Side-chain swaps in a minibinder against ribonuclease VapC

The target is ribonuclease VapC from Cellulomonas: MTTTDPLWLLDVNVLMALAHPSHVHHGAAHAWFATVTAFATTALTETGLLRLSMNPAVTGQQISPSAALGLLSAIRALPAHRSVSDGASLAAPAIISTPAGYKQVTDLHLVNLAATSDAVLVTFDSRLANALHPDDRRHVHVLSPVAP

The starting minibinder is: MSEEIKKLLKELEKLMKELEKRKEGNPELETAFEWGSIGMKRAVETQNEKIFKNLIEYAKETLERNK

This is the structural model for those sequences.
């Protein structure tokens, strides 16, 4: 019996790891990504990729807006890529978890979006998953920082 | 294919050949070759001038950083 692979909604830290070889998790991200049959981005994670890619404090290099858009275009061009529309709201959530403070709001938004899109949020941030209500943890997949 | 797309494709192909030539042992050049190759296929499929132009800048900047 063939099982259906999940739709992987990529957190910004996973997109950055895939896009930039200088990223500490580049190898681990690519090793995992080789097994992926469907992955998603949404407007929020795409804008995060653009903003962080152009920030030399983050990348250690000067990347122009055109170059960052070229990189985003390439990621979106993969056959496995899907776009997820961002129509979810924490004011009417599908998840049980609520933000403990302002620092968790964006993370919880992405978890809620994954839950409402039949997707699983993929992140390197184990603290995000550990902070969730146990019943919401099925909506998040934490990647190992070590390449296999 | 429009004349502008033909010019952009020729330029991008030249940059991709330079990436391929120089990439061995350089993760940044290897990564740019991989992403540029994927993007170029889509740029050709869509005939989208902006995708070509953005990929050209991505390849150019990566090559310049790695002279």
């Amino acid at each position: 019996m063939t099982t259906t692979d999940p739709l992987w909604l990529l957190d910004v830290n996973v997109l950055m790891a895939l896009a930039h070889p200088s990223h500490v998790h580049h190898g681990a991200a690519h090793a995992w990504f080789a097994t992926v049959t469907a992955f998603a981005t949404t407007a929020l994670t795409e804008t995060g990729l653009l903003r962080l890619s152009m920030n030399p404090a983050v990348t250690g290099q000067q990347i122009s807006p055109s170059a960052a858009l070229g990189l985003l275009s390439a990621i979106r061009a993969l056959p496995a890529h899907r776009s997820v529309s961002d129509g979810a709201s924490l004011a009417a959530p599908a998840i049980i978890s609520t933000p403990a403070g302002y620092k968790q709001v964006t993370d919880l938004h992405l978890v809620n979006l994954a839950a409402t899109s039949d997707a699983v949020l993929v992140t390197f941030d184990s603290r995000l998953a550990n902070a969730l209500h146990p019943d919401d943890r099925r909506h998040v997949h934490v990647l190992s920082p070590v390449a296999p | 294919m429009s004349e502008e797309i033909k010019k952009l494709l020729k330029e991008l192909e030249k940059l991709m050949k330079e990436l391929e030539k120089r990439k061995e042992g350089n993760p940044e050049l290897e990564t740019a070759f991989e992403w540029g190759s994927i993007g170029m296929k889509r740029a050709v499929e869509t005939q989208n001038e902006k995708i070509f132009k953005n990929l050209i800048e991505y390849a150019k900047e990566t090559l310049e950083r790695n002279k």

All structures and binding effects described here are computed, and none has been measured.

Round 1 makes the swap N54D in the starting design, which serves as the parent, the best design so far. The binder's Asn54, on its third helix, rests against target Ser66 and Leu69. The result is a large predicted loss. Asp54 keeps Leu69 and hydrogen-bonds to Ser66, but binder Thr31, Trp35 and Arg65 each lose a contact. The local chemistry does not explain the setback.

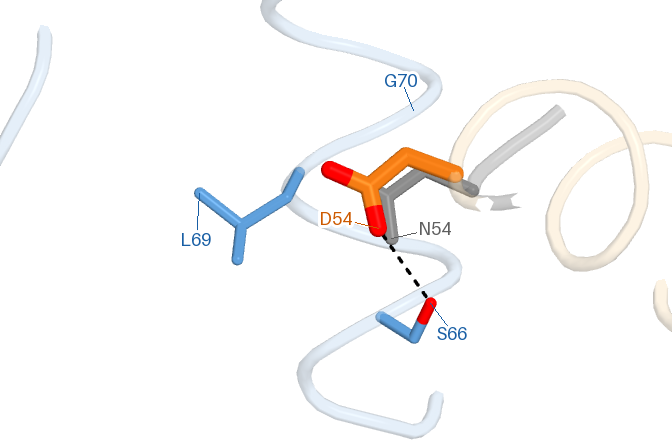
N54D beside target Ser66, Leu69 and Gly70, with the old side chain gray, the new one orange and the target blue. Here and below, any dashes link polar atoms that lie close in one sampled model; only those that persist from model to model count as bonds in the text.

Round 2 pairs E28M and I38M on the second helix, where Glu28 touches target Pro21 and Ile38 meets target Ala77 and Leu78. The variant is far inferior by the score and has no reliable pose. Flexible methionine may fit these spots poorly, but neither swap is isolated.

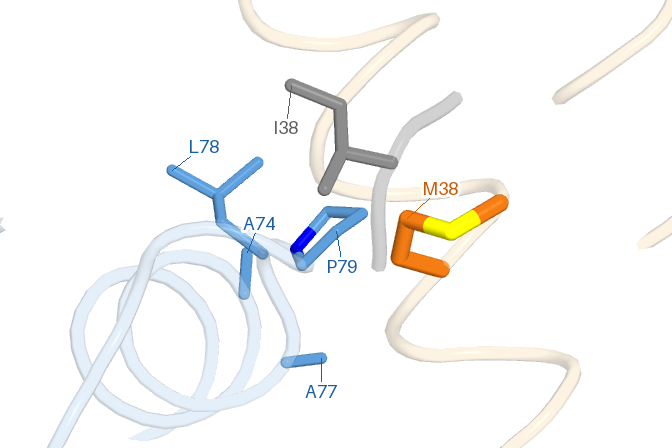
I38M with target Ala74, Ala77, Leu78 and Pro79.

Round 3 combines E28R, I51V, Y58V and R65Q. Besides the Glu28 contact with target Pro21, these involve Ile51 grazing target Ser73, Tyr58 lying on target Ala67, and Arg65 hydrogen-bonding to target Gln61 and the Gln62 backbone. A large predicted loss follows, with the placement uncertain. Trading a broad ring for valine could leave a gap, though any of the swaps may contribute.

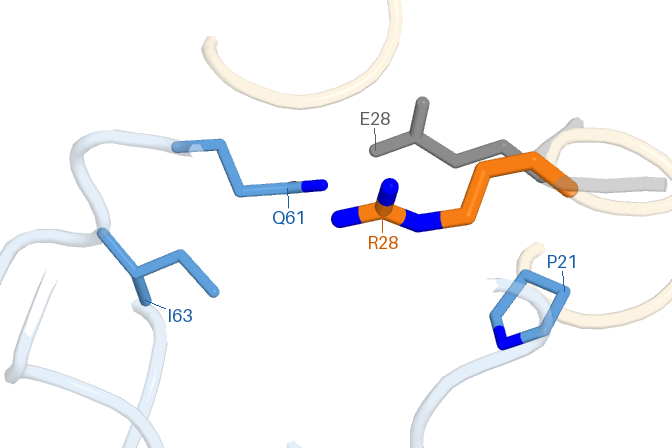
E28R overlaid on the parent's pose, near target Pro21, Gln61 and Ile63.

Round 4 brings E28A, T31L, Y58W and E61Y. Binder Glu28 and Thr31 share target Pro21, Tyr58 covers target Ala67, and Glu61 hydrogen-bonds to the side chain and backbone of target Ser64. By the score this design is much inferior, and no dependable complex emerges. Tyrosine probably cannot reproduce the carboxylate's paired bonds, which is one possible cause.

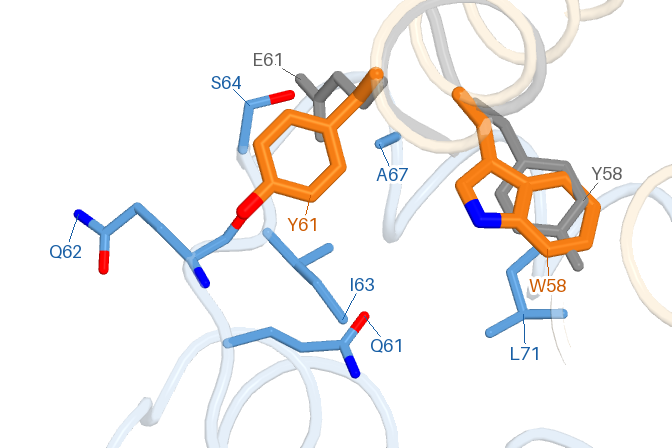
E61Y and Y58W overlaid on the parent's pose, near target Ser64, Ala67 and Leu71.

Round 5 tries Y58F and R65K, at the ring on target Ala67 and the arginine bonded to target Gln61 and Gln62. The predicted loss is large, and the binder's position becomes doubtful. Ring and charge both survive, so the missing hydroxyl or lysine's different bonding geometry may matter.

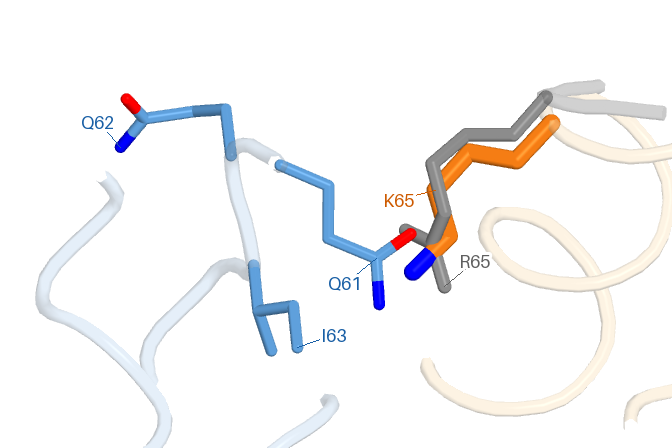
R65K with target Gln61, Gln62 and Ile63.

Round 6 makes L55F and E57K on the third helix, where Leu55 lies over target Gly70 and Glu57 touches target Ser66. The pair proves far inferior by the score, with no trustworthy arrangement. Glycine lets a neighboring helix approach closely, and phenylalanine might obstruct that approach, although the charge reversal is also a suspect.

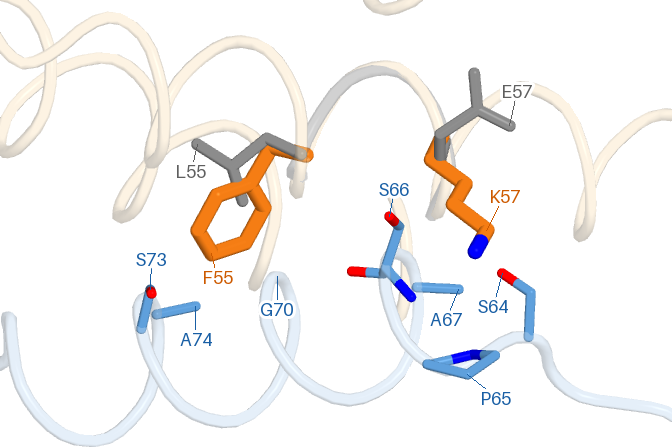
L55F and E57K overlaid on the parent's pose, near target Ser66, Ala67 and Gly70.

Round 7 tests E28I alone, replacing the glutamate against target Pro21. It brings a large predicted loss and no settled pose. A branched hydrocarbon apparently does not suit this site, even beside a nonpolar proline ring.

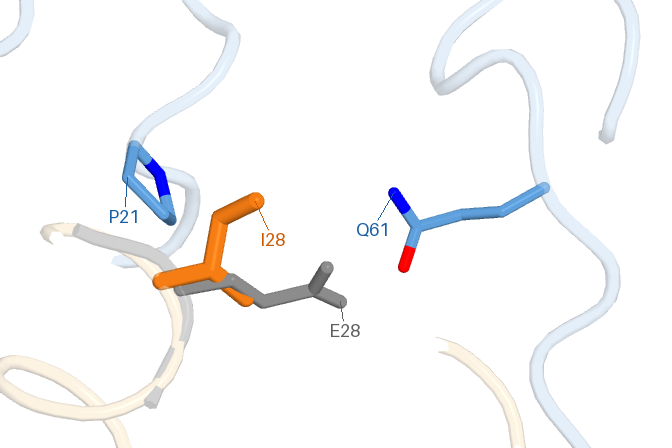
E28I overlaid on the parent's pose, near target Pro21 and Gln61.

Round 8 introduces E28Q, R42Y, N54V and E57Q. Glu28 touches target Pro21, Arg42 leans on target Ala77, and Asn54 and Glu57 both meet target Ser66. The design is far inferior by the score. It docks differently, with Tyr42 hydrogen-bonded to target His20 and Gln61, Val54 on target Pro21, and Gln57 lacking a steady partner. The new bonds seem a poor exchange for the original fit.

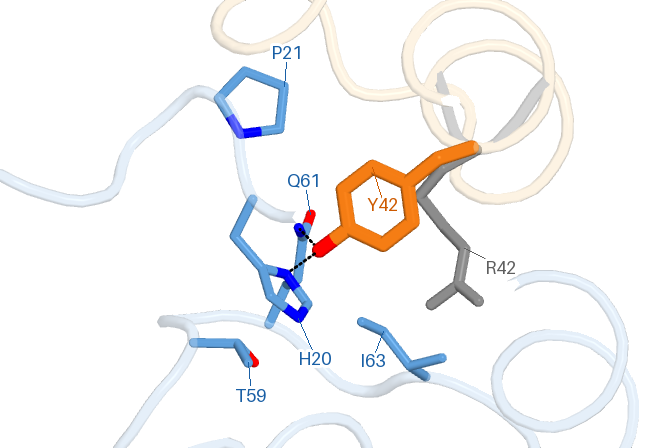
R42Y near target His20, Gln61 and Ile63, with the old binder overlaid on the variant's pose.

Round 9 groups E28L, E34F, N54T and Y58M. Glu34 has no lasting target contact, while Glu28, Asn54 and Tyr58 touch target Pro21, Ser66 and Ala67 respectively. Again the predicted loss is large and the docking unresolved. Leucine may share isoleucine's difficulty at position 28, but the other swaps obscure the cause.

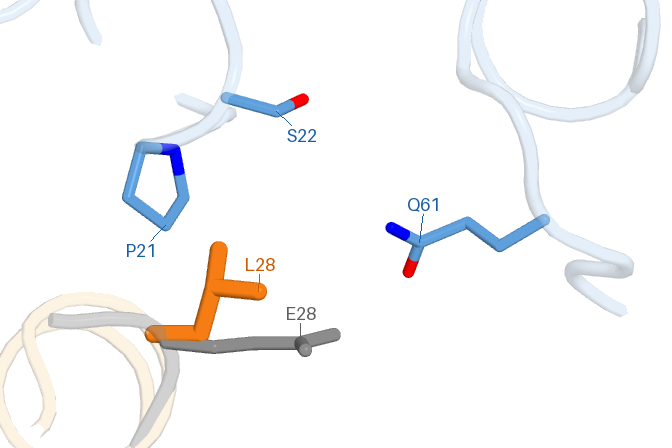
E28L overlaid on the parent's pose, near target Pro21, Ser22 and Gln61.

Round 10 makes the single swap E28H at the contact with target Pro21. This is a predicted gain, and the variant becomes the parent. His28 stays on the proline and adds a hydrogen bond to target Gln61. Histidine likely suits the site by offering both a flat packing surface and polar nitrogens.

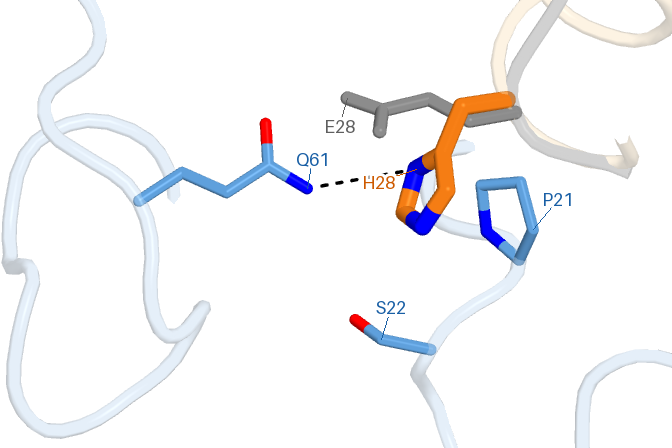
E28H with target Pro21, Ser22 and Gln61.

Round 11 couples I38Y with R65N. Ile38 sits on target Ala77 and Leu78, and Arg65 bonds to target Gln61 and Gln62. The variant is superior by the score, so both swaps carry forward. Tyr38 extends the packing to target Pro79, while Asn65 touches Gln61 without the former hydrogen bonds. Binder Asn54 gains a bond to target Ser66, Leu55 reaches target Ala74, Trp35 trades Ala74 for target Ala19, and Thr31 leaves target Pro21. The ring's wider coverage plausibly helps, though its share cannot be separated.

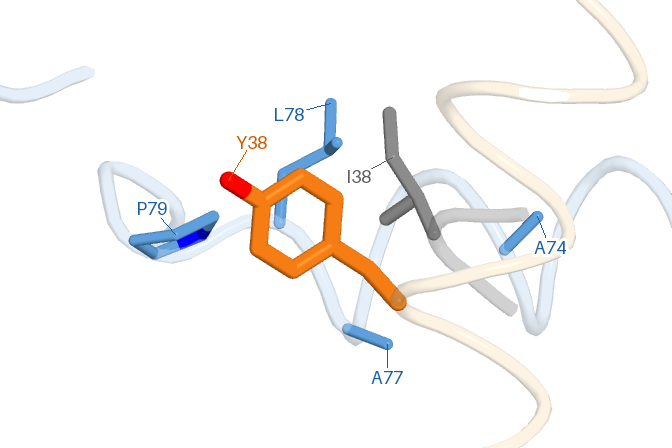
I38Y with target Ala74, Ala77, Leu78 and Pro79.

Round 12 applies L19A, W35L, N54D and E57Q. Leu19, on the first helix, has no stable target contact, whereas Trp35 spans target Leu18, Ala19, Leu71, Ile75 and Leu78. Asn54 meets target Ser66 and Leu69, and Glu57 meets target Ser66 and Ala67. Together they give a predicted gain and form the new parent.

Leu35 retains only Ile75 and Leu78, while Asp54 and Gln57 keep their predecessors' partners. Binder Thr31 regains target Pro21, Asn66 bonds to target Gln61, and Leu55 releases target Ala74. The smaller leucine may let the helices settle differently. N54D, harmful alone in round 1, is accommodated here, perhaps because E57Q removes a negative charge one turn away.

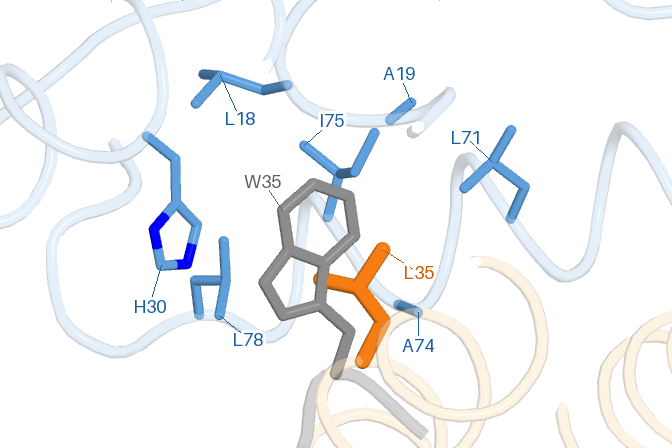
W35L with target Leu18, Ala19, Leu71, Ile75 and Leu78.

Round 13 makes L55Q and E61N. Leu55 covers target Gly70, and Glu61 bonds to target Ser64 while touching target Ala67. A large predicted loss results, without a credible pose. Glutamine may be too polar for the glycine patch, or asparagine too short to hold the serine.

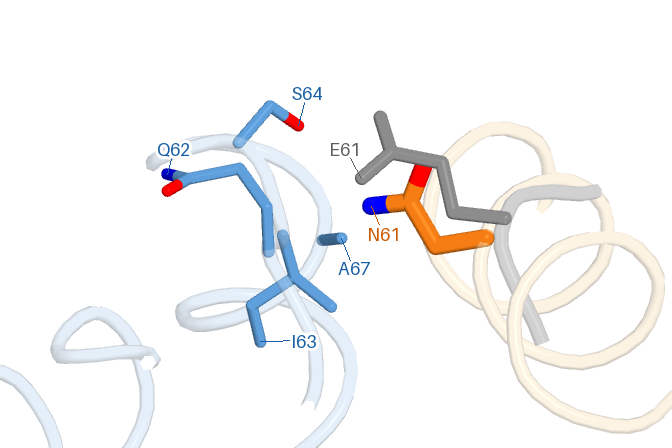
E61N overlaid on the parent's pose, near target Ile63, Ser64 and Ala67.

Round 14 joins E34L, Y38F, L55F and E61A. Glu34 brushes target His30, Tyr38 spans target Ala77 through Pro79, Leu55 covers target Gly70, and Glu61 holds target Ser64. The score marks the variant as far inferior, and its placement is unclear. Alanine cannot make the side-chain bonds to Ser64, a likely cost among several.

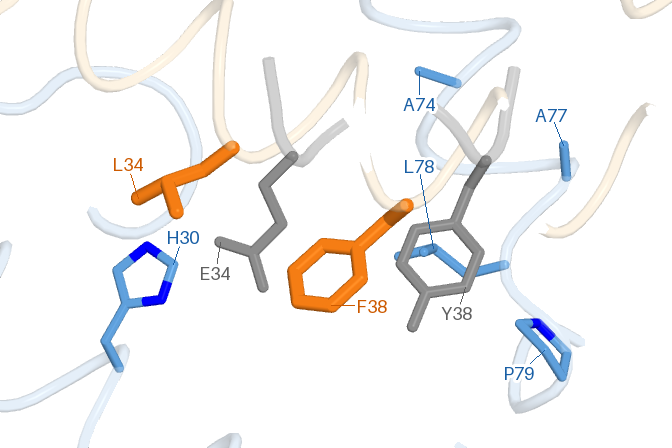
Y38F and E34L with target His30, Ala77, Leu78 and Pro79.

Round 15 tries K53N and Y58H. Lys53 only skims target Ser66, whereas Tyr58 now lies across target Ala67, Gly70 and Leu71. The predicted loss is large, and no pose is convincing. A smaller, more polar ring may cover this nonpolar surface less well, though K53N could contribute.

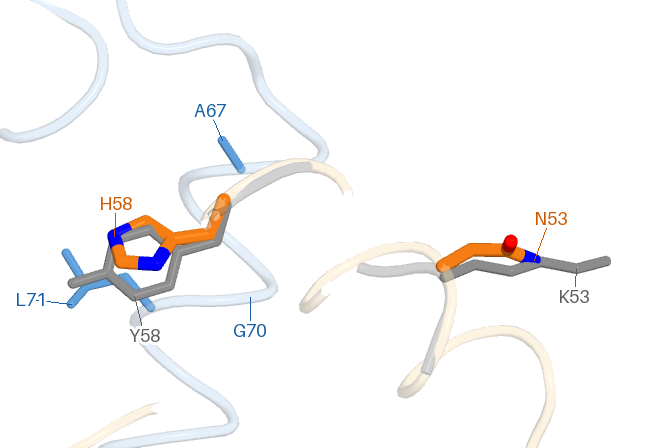
Y58H and K53N, with target Ala67, Gly70 and Leu71.

Round 16 tests E61R alone, at the glutamate bonded to target Ser64. It is far inferior by the score and yields no reliable complex. Arginine's side chain donates hydrogen bonds where glutamate's accepts them, so it probably cannot satisfy the serine's backbone NH at the start of the target helix.

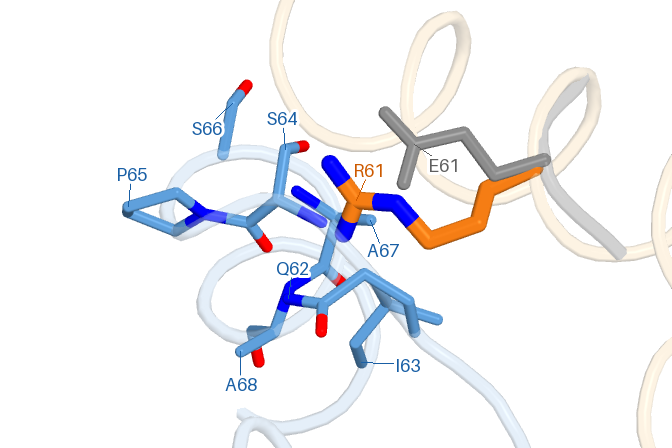
E61R overlaid on the parent's pose, near target Ser64, Pro65 and Ala67.

Round 17 makes Q57W, where the glutamine rests on target Ser66 and Ala67. The outcome is a large predicted loss with an uncertain binding mode. Both glutamate and glutamine have served here, which suggests that the rigid indole is too bulky or too nonpolar.

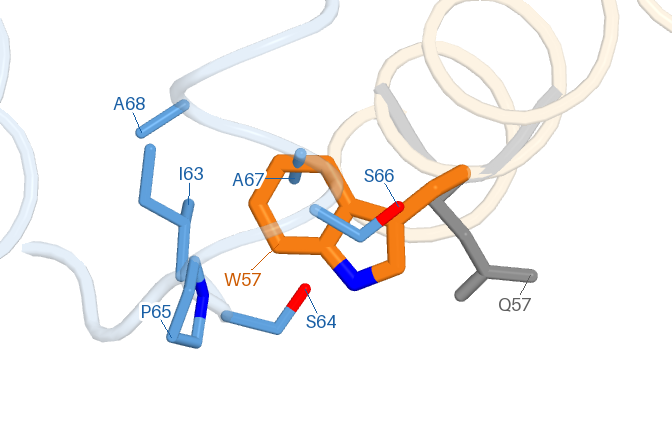
Q57W overlaid on the parent's pose, near target Ser64, Ser66 and Ala67.

Round 18 combines P27I, H28F, I51V and D54R. Pro27 and His28 both touch target Pro21, Ile51 grazes target Ser73, and Asp54 bonds to target Ser66 beside Leu69. By the score it is much inferior, and the model cannot place it firmly. Losing histidine's polarity or lengthening residue 54 could be responsible, but neither is isolated.

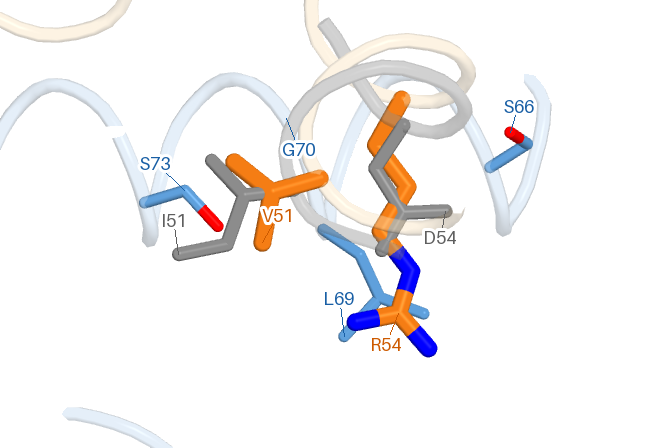
D54R and I51V with target Ser66, Leu69, Gly70 and Ser73.

Round 19 makes R42E, replacing the arginine against target Ala77. This too is a large predicted loss, with no dependable pose. Arginine's long stem may pack better, or its charge may complement the end of the target helix, but the one contact does not settle the reason.

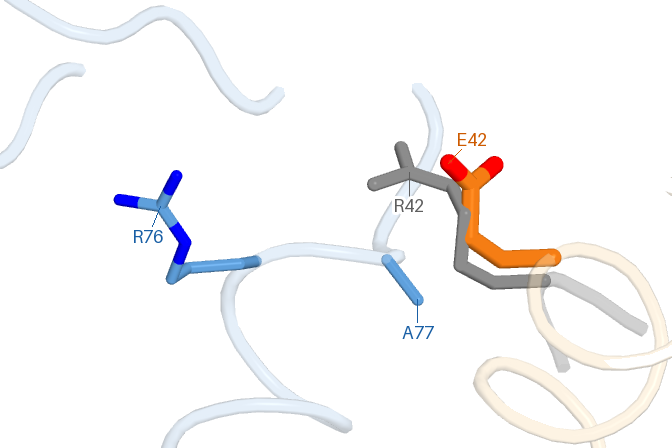
R42E overlaid on the parent's pose, near target Arg76 and Ala77.

The best design comes from round 12 and carries L19A, E28H, W35L, I38Y, N54D, E57Q and R65N. It is far superior to the start by the score, and its interface is predicted with confidence.

Its sequence is: MSEEIKKLLKELEKLMKEAEKRKEGNPHLETAFELGSYGMKRAVETQNEKIFKDLIQYAKETLENNK

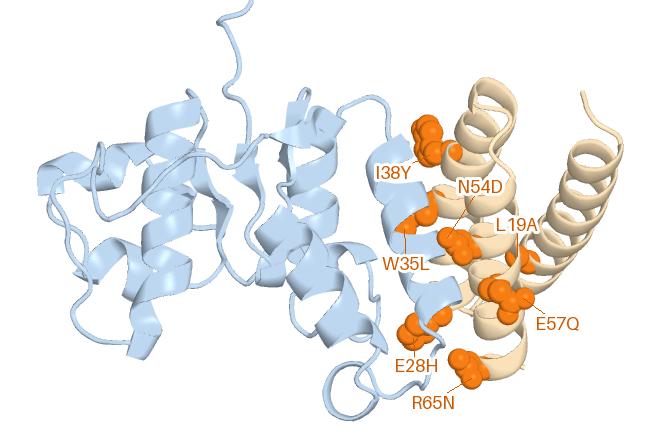
The final complex, with the target pale blue, the binder pale orange and the side chains that differ from the start as orange spheres.

The predictions favor a binder with nonpolar packing along the target's Ala67 to Pro79 stretch. Binder Leu35 meets Ile75 and Leu78, Tyr38 spreads over Ala77 to Pro79, and Arg42 leans on Ala77. Binder Leu55 covers Gly70, and Tyr58 lies across Ala67, Gly70 and Leu71. Every variant altering position 55 or 58 fares badly, though always with other swaps present.

Around that patch, they favor polar side chains of suitable reach: Glu61 for target Ser64, Asp54 alongside Gln57 for target Ser66, and Asn65 and Asn66 for target Gln61. At target Pro21, flanked by binder Pro27 and Thr31, His28 is the only swap to give a predicted gain on its own, although its bond to Gln61 does not persist in the final model.

The clearest things to avoid are isoleucine at binder position 28, glutamate at 42, tryptophan at 57 and arginine at 61. Aspartate at 54 depends on its setting, and neither added bulk nor an extra hydrogen bond guarantees better predicted binding.